# Editing an antibody against a DUF2171 domain-containing protein

The target was the DUF2171 domain-containing protein from *Archangium violaceum*.

Target sequence: MIDPGDIHEGMTVKDRYGRKLGTVSNVGDTHFELGQGSPARRDYMVHFHRVERVQGREVVLTSAPTTVPPED

Starting antibody Fv, numbered sequentially along each chain: VH: EVQLVESGAEVKKPGASVKVSCKASGYNFLYSYMHWVRQAPGQRLEWMGWINIFFDKTKYSQKFQDRVTITRDTSASTAYMELSSLRSEDTAIYYCARNGINVLFDDEDEPPDALDYWGQGTLVTVSS VL: QSALTQPASVSGSPGQSITISCTGTSSDIGGNDYVSWFQQHPGKAPKLMLYDVSKRPSGVSSRFSGSKSGNTASLTISGLQAEDEADYYCSSELSGYIEVFGGGTKLTVL

Co-folded model of the target and the binder:
Amino acid sequence: MIDPGDIHEGMTVKDRYGRKLGTVSNVGDTHFELGQGSPARRDYMVHFHRVERVQGREVVLTSAPTTVPPED
Amino acid sequence: EVQLVESGAEVKKPGASVKVSCKASGYNFLYSYMHWVRQAPGQRLEWMGWINIFFDKTKYSQKFQDRVTITRDTSASTAYMELSSLRSEDTAIYYCARNGINVLFDDEDEPPDALDYWGQGTLVTVSS
Amino acid sequence: QSALTQPASVSGSPGQSITISCTGTSSDIGGNDYVSWFQQHPGKAPKLMLYDVSKRPSGVSSRFSGSKSGNTASLTISGLQAEDEADYYCSSELSGYIEVFGGGTKLTVL
Repeated sequence: MIDPGDIHEGMTVKDRYGRKLGTVSNVGDTHFELGQGSPARRDYMVHFHRVERVQGREVVLTSAPTTVPPED
Repeated sequence: EVQLVESGAEVKKPGASVKVSCKASGYNFLYSYMHWVRQAPGQRLEWMGWINIFFDKTKYSQKFQDRVTITRDTSASTAYMELSSLRSEDTAIYYCARNGINVLFDDEDEPPDALDYWGQGTLVTVSS
Repeated sequence: QSALTQPASVSGSPGQSITISCTGTSSDIGGNDYVSWFQQHPGKAPKLMLYDVSKRPSGVSSRFSGSKSGNTASLTISGLQAEDEADYYCSSELSGYIEVFGGGTKLTVL
């Protein structure tokens, strides 16, 4: 179980394969907001239970979402 | 069925304030933005601001930022817009409109990332 | 401050196709794909017809289509019907999550 306090705005969010999905744009008590695009417009809510680990300035998710294409 | 039901028409004097409510049903209120957009008679749509319901964060149009306050009550699934220091040019229909937010890895619907449902509008008349 | 520019009016006959333009800048229309179109009949709230430039929400006829080139987005209505007579507004996002609307276009079906 990750500590919600380890997740901060501006962190990179990656899927379990290491592909960038976007950045953390808001952090709440149970969810954070994943922002995608430039400017970061497309927003997704992500429950903290979906976080595998926090690694430096990166948030790594437990899986690869089918509804959010990687940013490249 | 998504519905946004706004409070009734208001008649106000210059210098007063008005608070319009927008009660949401048929979706998870927490996973959304609520926008407020007004339309003076015969005029264009004019964006006033939004509230991110989950995070309780707001963004206001520069034109209105000194006079508008957008709030919400999550237990009542209701958003509010309050406009102070009313002038005659504030006479308009005030709409609420939602922008749904997708929850990643949720099996529920993926709403359009757009203003897809609107309230019926609240006429606010400011006259001396 | 910045408004998207639309023609004030457009007309067409039943069965024809018409196009309504929406011109902005590289900071809105030209800078992202967050372009929506709304239909508004007299005395009614706006209705979302297109989003993300060209996507139709459920229940919107395939007669409505959208495109973007440079700083100009376009709404095309094919097979015009009397019920299409309404005001049409475009919208886009300006950086910082600010919404901007066009001035609106009155569509008359003759």

All structures and binding effects described here came from computation, not from measurement.

## 1. Heavy-chain Phe55Val, light-chain Tyr34Phe

Phe55 rested against target Asn26, Val27, Gly28, Phe32, Glu33 and Met45, while Tyr34 touched target Arg41 and Arg42, hydrogen-bonding to the latter's backbone. The edits were predicted to be tolerated, and the starting design remained the baseline. Val55 reached only Asn26 and Phe34 lost the hydrogen bond, suggesting that the missing contacts were dispensable here.

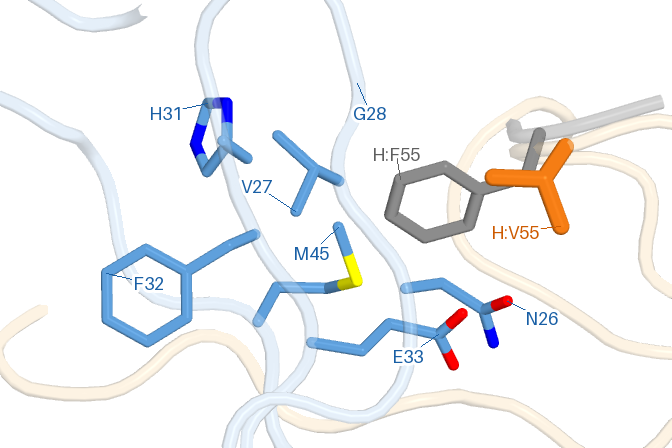
Heavy-chain Phe55Val, with the old side chain gray, the new one orange, and target residues including Asn26, Phe32 and Met45 blue. In every panel, a dashed line is a polar contact in that particular model; the text follows the consensus of the predictions, so the two can differ.

## 2. Heavy-chain Phe55Leu

This mutant placed leucine on the patch that Phe55 covered. Predicted affinity was far lower, and no reliable binding pose emerged. The contacts do not explain why leucine fared so differently from valine.

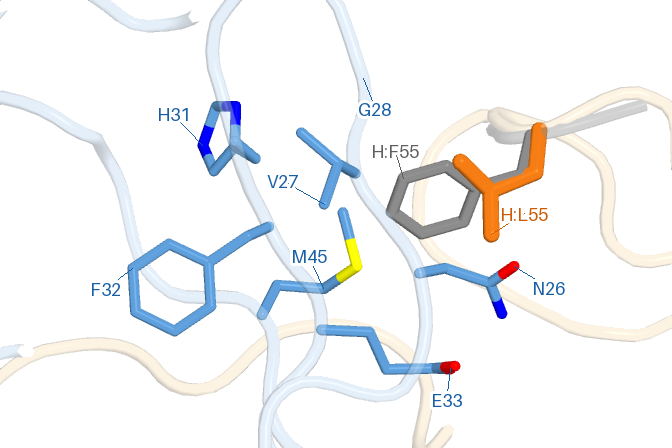
Heavy-chain Phe55Leu overlaid on the baseline pose, with target Asn26, Phe32 and Met45.

## 3. Heavy-chain Ile101Trp and Phe105Ser

Ile101 lay against target Asp43, Tyr44 and Met45, and Phe105 against target Arg50, Leu61, Ser63 and Pro65. The pair was predicted to be very damaging, leaving the complex uncertain. Tryptophan may have crowded the target strand, although neither edit was tested alone.

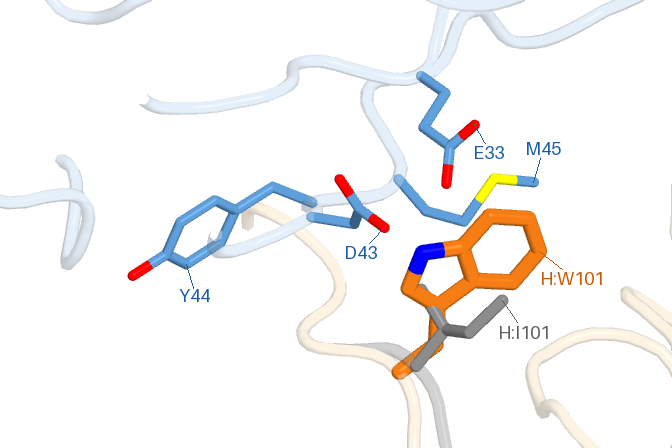
Heavy-chain Ile101Trp beside target Asp43, Tyr44 and Met45.

## 4. Heavy-chain Phe54Gly and Phe55Trp

Both phenylalanines touched target Met45, and Phe54 also met target His31. This mutant was far inferior by the score and could not be placed confidently. Removing one ring while enlarging its neighbour may have spoiled the fit of CDR-H2.

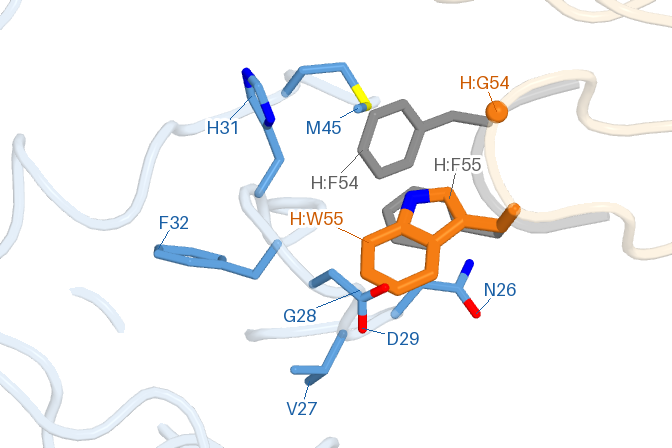
Heavy-chain Phe54Gly and Phe55Trp overlaid on the baseline pose, with target His31, Phe32 and Met45.

## 5. Heavy-chain Leu104Arg

Leu104 sat among target Tyr44, Val46, Pro65 and Val68, its backbone hydrogen-bonded to that of target Met45. Arginine was predicted to be very harmful, with no dependable pose. Its long, positive side chain may have been repelled by nearby target Arg50.

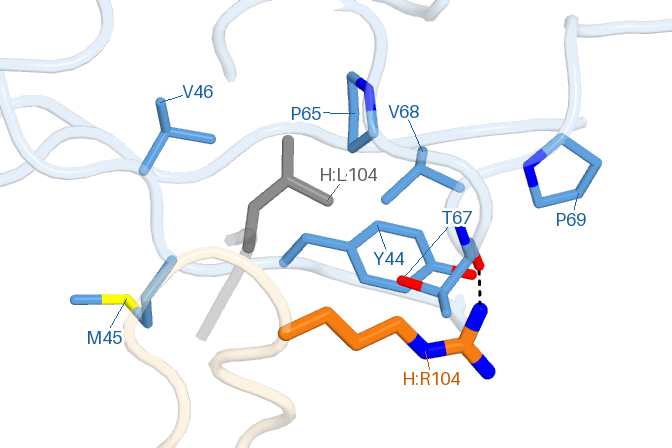
Heavy-chain Leu104Arg among target Tyr44, Val46, Pro65 and Val68.

## 6. Heavy-chain Tyr31Phe, Leu104Asp and Phe105Gly

Tyr31 touched target Met45, while Leu104 and Phe105 made largely hydrophobic contacts around target Pro65. Predicted affinity was higher, and all three edits entered the baseline.

Asp104 kept the backbone bond to Met45, formed a salt bridge with target Arg50, and hydrogen-bonded to target Thr66 and the Thr67 backbone. Gly105 also bonded to Thr67, and Phe31 added contact with target His31. Polar pairing plausibly outweighed the lost packing, but no single edit could be credited.

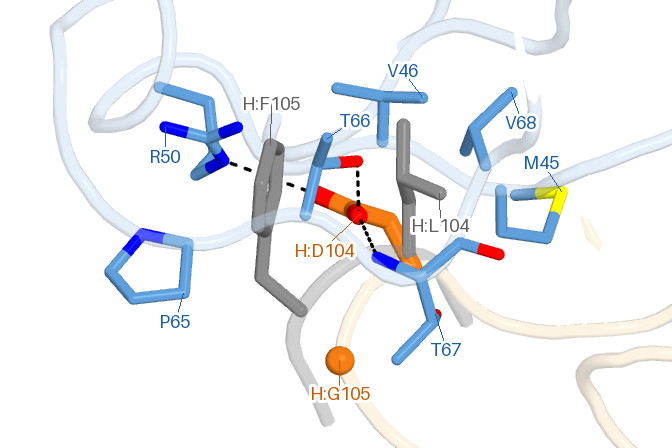
Heavy-chain Leu104Asp and Phe105Gly with target Arg50, Thr66 and Thr67.

## 7. Heavy-chain Phe54Leu and Asp104Ser

Phe54 leaned on target His31 and Met45, and Asp104 paired with target Arg50. By the score, the mutant was far inferior, and its pose was unresolved. Losing the charge, the aromatic ring or both could have been responsible.

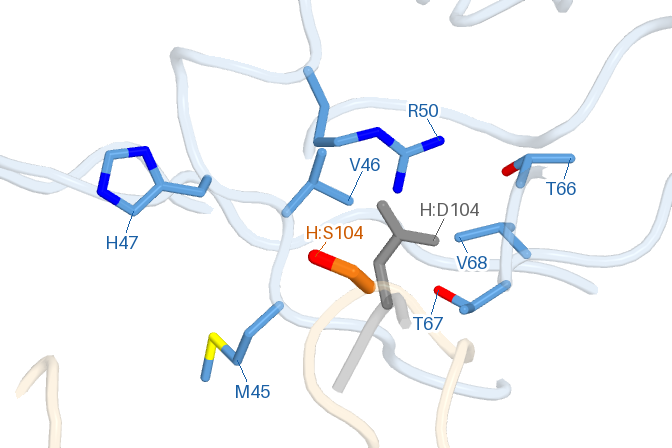
Heavy-chain Asp104Ser near target Arg50, Thr66 and Thr67.

## 8. Heavy-chain Asn52Asp, light-chain Tyr34Leu

Asn52 hydrogen-bonded to target Glu33. In this baseline, Tyr34 touched target Arg41 and bonded to the target Pro39 backbone. Predicted affinity was much lower, with no trustworthy pose. Aspartate probably repelled Glu33, although losing the tyrosine may also have mattered.

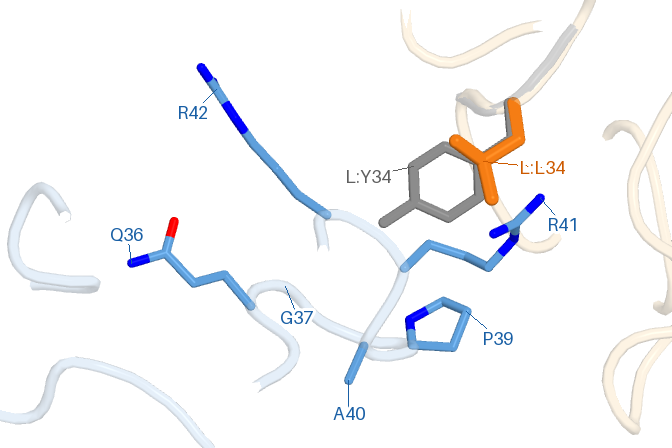
Light-chain Tyr34Leu overlaid on the baseline pose, with target Pro39, Arg41 and Arg42.

## 9. Heavy-chain Tyr33Arg

Tyr33, in CDR-H1, hydrogen-bonded to target Glu33 and Asp43. The edit was predicted to be advantageous and was carried forward. Arg33 formed a salt bridge with Asp43, suggesting that this acidic patch preferred a positive charge to a neutral hydroxyl.

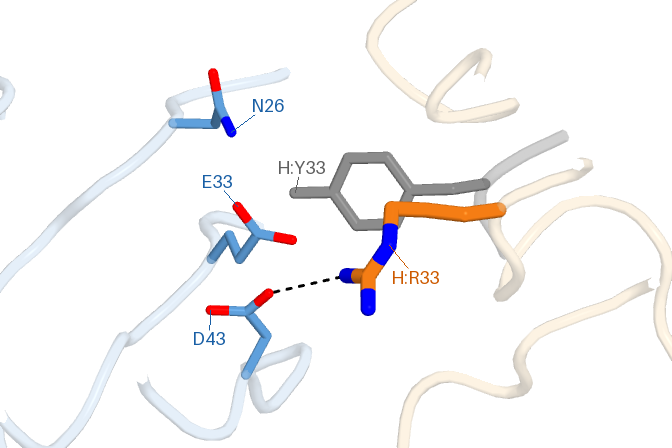
Heavy-chain Tyr33Arg with target Asn26, Glu33 and Asp43.

## 10. Heavy-chain Phe54Trp, light-chain Tyr34Gly and Asp52Glu

Phe54 contacted target His31 and Met45, Tyr34 lay along target Ala40 to Arg42, and Asp52 formed a salt bridge with Arg42. Together the edits were predicted to be harmful. Trp54 kept only Met45, Gly34 made no stable contact, and Glu52 merely grazed Arg42. Any of these losses could have contributed.

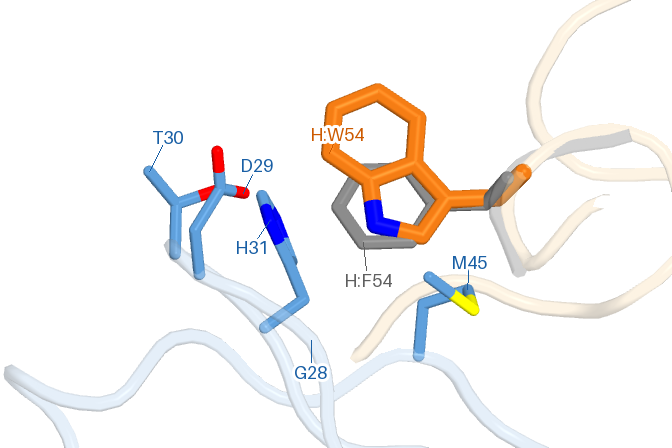
Heavy-chain Phe54Trp beside target His31 and Met45.

## 11. Heavy-chain Phe55Met and Gly105Asp

Phe55 still covered its original patch, and the Gly105 backbone bonded to target Thr67. This mutant was inferior by the score. Met55 retained most of the patch but missed target Met45, while Asp105 lost the Thr67 bond. Since Val55 had given up Met45 without apparent cost, that contact alone seemed an unlikely explanation.

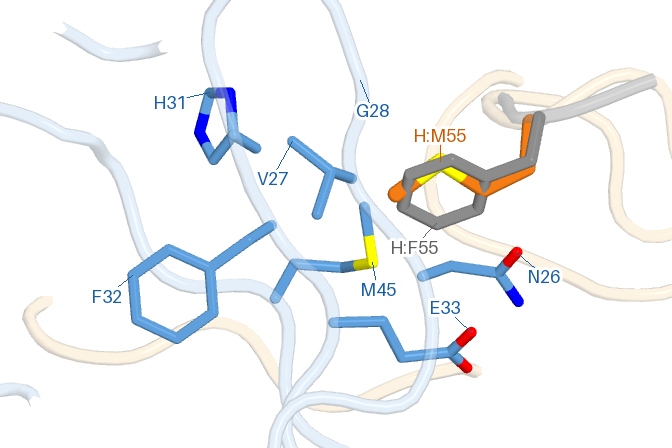
Heavy-chain Phe55Met with target Asn26, Phe32 and Met45.

## 12. Heavy-chain Asn102Pro and Asp113Asn

Asn102 touched target Tyr44 and paired backbones with target Met45, while Asp113 formed a salt bridge with target Arg42. The edits were predicted to be helpful, and both joined the baseline. Pro102 preserved its predecessor's contacts, whereas Asn113 only brushed target Arg41 and Arg42. These contacts do not explain the gain, though proline may have stiffened CDR-H3.

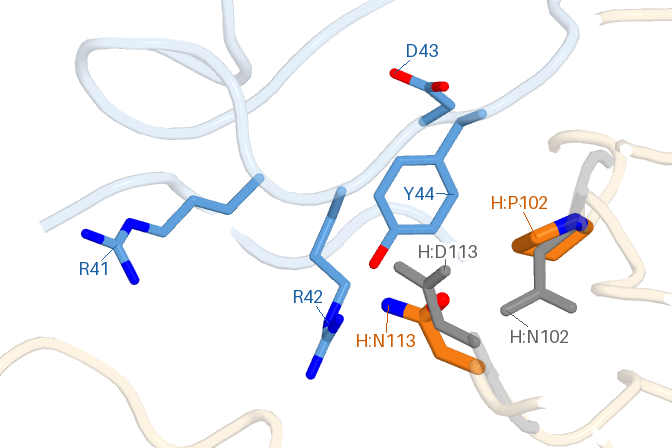
Heavy-chain Asn102Pro and Asp113Asn with target Arg41, Arg42 and Tyr44.

## 13. Heavy-chain Pro102Asn, light-chain Tyr97Arg

Pro102 lay against target Tyr44, and Tyr97 hydrogen-bonded to target Asp43 and the Ala40 backbone. Predicted affinity was essentially unchanged, so the baseline stood. Arg97 formed a salt bridge with Asp43, and Asn102 added a backbone bond to it. Either proline was unnecessary or the edits offset each other.

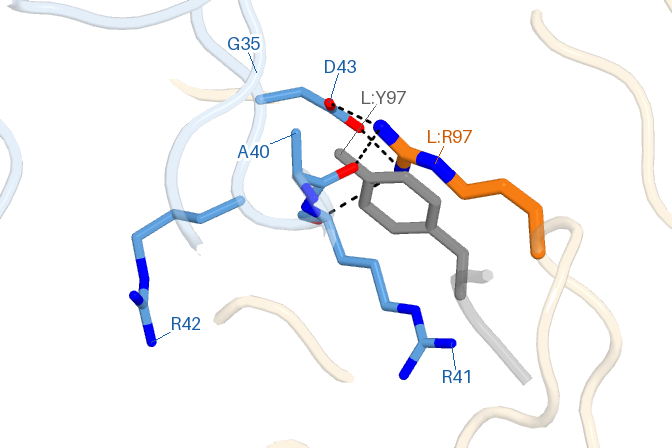
Light-chain Tyr97Arg near target Ala40, Arg41 and Asp43.

## 14. Heavy-chain Ile101Tyr and Gly105Ser

Ile101 covered target Asp43 to Met45, and Gly105 bonded to target Thr67. The combination was predicted to be damaging. Tyr101 gained a hydrogen bond to target Glu33 but lost target Tyr44. Ser105 still bonded to Thr67, though heavy-chain Asp104 stopped packing against target Thr66. As with tryptophan, a large ring may have fitted position 101 poorly.

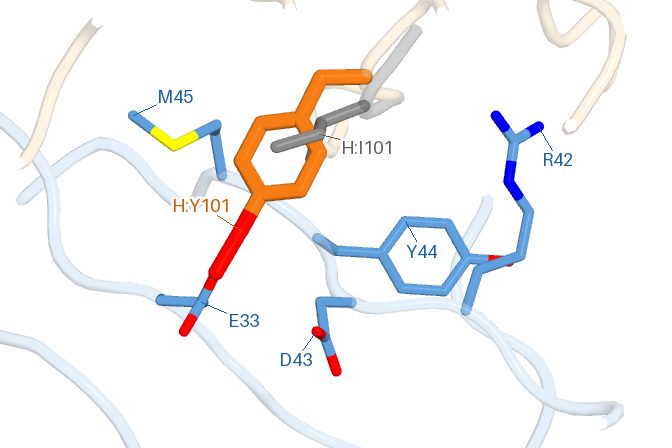
Heavy-chain Ile101Tyr with target Glu33, Tyr44 and Met45.

## 15. Heavy-chain Ile53Val, light-chain Ser95Gly

Ile53 had no persistent target contact, and Ser95 only skimmed target Pro39 and Arg41. The mutant was superior by the score and became the baseline. Neither new residue made substantial contact, but heavy-chain Arg33 gained a salt bridge with target Glu33. The smaller residues may have helped indirectly by letting the loops settle.

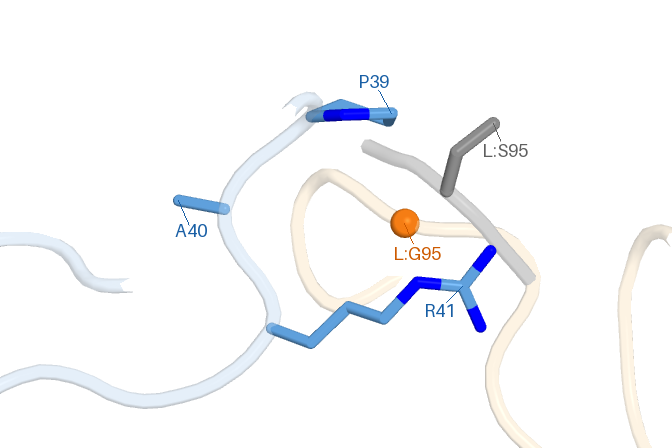
Light-chain Ser95Gly beside target Pro39, Ala40 and Arg41.

## 16. Heavy-chain Asp104Gln

Asp104 held target Arg50 in a salt bridge and bonded to target Thr66 and Thr67. With glutamine, predicted affinity was lower. Gln104 kept the packing and hydrogen-bonded to Arg50 and Thr66, but lost the salt bridge and the Thr67 bond. This isolated edit suggested that a short, negative side chain suited the site.

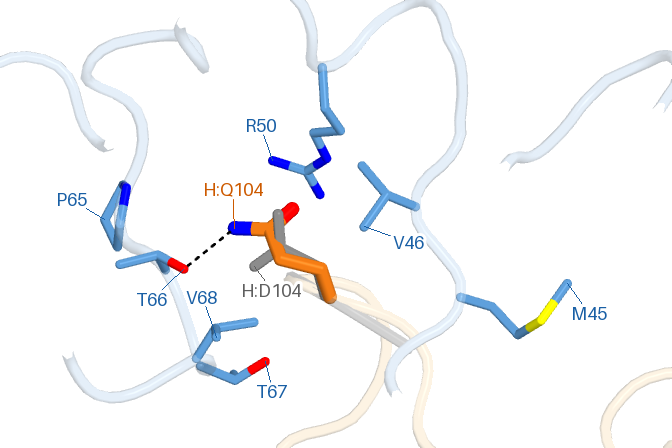
Heavy-chain Asp104Gln with target Arg50, Thr66 and Thr67.

## 17. Light-chain Asn32Trp and Gly96Tyr

Asn32 touched target Arg41, and Gly96 paired backbones with target Ala40. The edits were predicted to be harmless but were not kept. Both interactions survived, and Tyr96 added contact with target Pro39. There was apparently room for rings here, without a clear benefit.

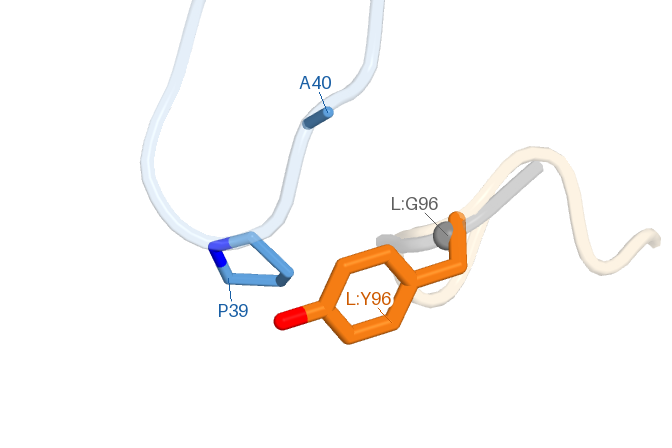
Light-chain Gly96Tyr beside target Pro39 and Ala40.

## 18. Heavy-chain Gly105Tyr

Gly105 contacted target Thr67 through a backbone hydrogen bond. The mutant was about level by the score, leaving the baseline unchanged. Tyr105 kept that bond and lay against target Arg50, Ala64 and Pro65, suggesting that side-chain packing here added little.

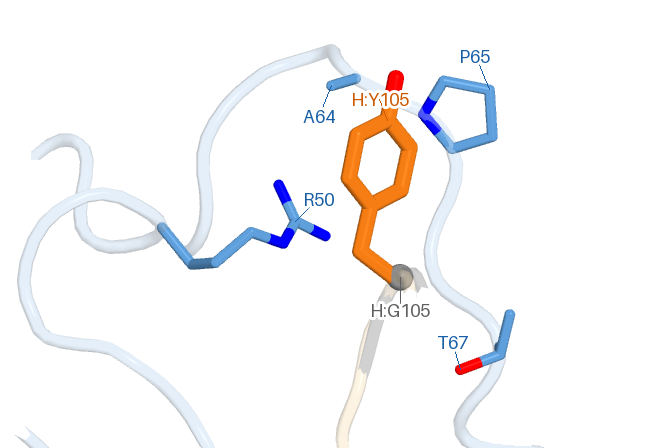
Heavy-chain Gly105Tyr with target Arg50, Ala64, Pro65 and Thr67.

## The final design and what the target favored

The best design was mutant 15, whose predicted affinity was far higher than the starting design's. It carried heavy-chain Tyr31Phe, Tyr33Arg, Ile53Val, Asn102Pro, Leu104Asp, Phe105Gly and Asp113Asn, plus light-chain Ser95Gly.

Final sequence: VH: EVQLVESGAEVKKPGASVKVSCKASGYNFLFSRMHWVRQAPGQRLEWMGWINVFFDKTKYSQKFQDRVTITRDTSASTAYMELSSLRSEDTAIYYCARNGIPVDGDDEDEPPNALDYWGQGTLVTVSS VL: QSALTQPASVSGSPGQSITISCTGTSSDIGGNDYVSWFQQHPGKAPKLMLYDVSKRPSGVSSRFSGSKSGNTASLTISGLQAEDEADYYCSSELGGYIEVFGGGTKLTVL

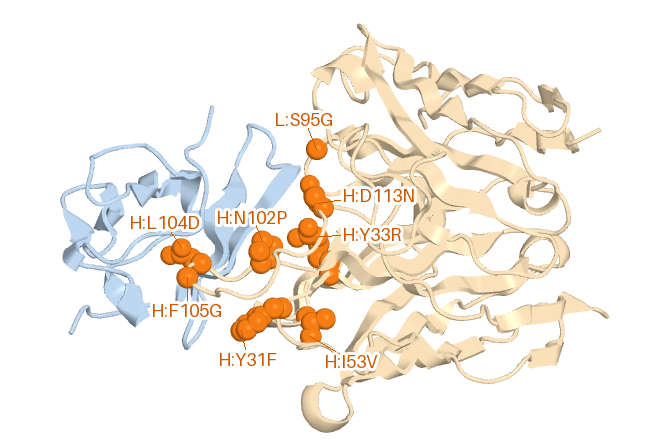
The final complex, with the target pale blue, the antibody pale orange, and side chains that differ from the start as orange spheres.

The predictions favored a CDR-H3 that paired backbones with target Met45 through heavy-chain positions 102 and 104, supported by complementary charges: heavy-chain Asp104 against target Arg50, and heavy-chain Arg33 against target Glu33 and Asp43. Hydrophobic heavy-chain Phe31, Phe54, Phe55 and Ile101 surrounded Met45, while an aromatic ring at light-chain 34 lay against target Arg41 and Arg42. Heavy-chain 105 accepted glycine or tyrosine, and light-chain 32 and 96 accommodated bulk without gain.

On the heavy chain, the predictions argued against leucine at 55 and arginine or glutamine at 104. Less certainly, because the edits came in combinations, they disfavored large rings at heavy-chain 101, an acid at heavy-chain 52, replacing heavy-chain Phe54, and removing the ring at light-chain 34.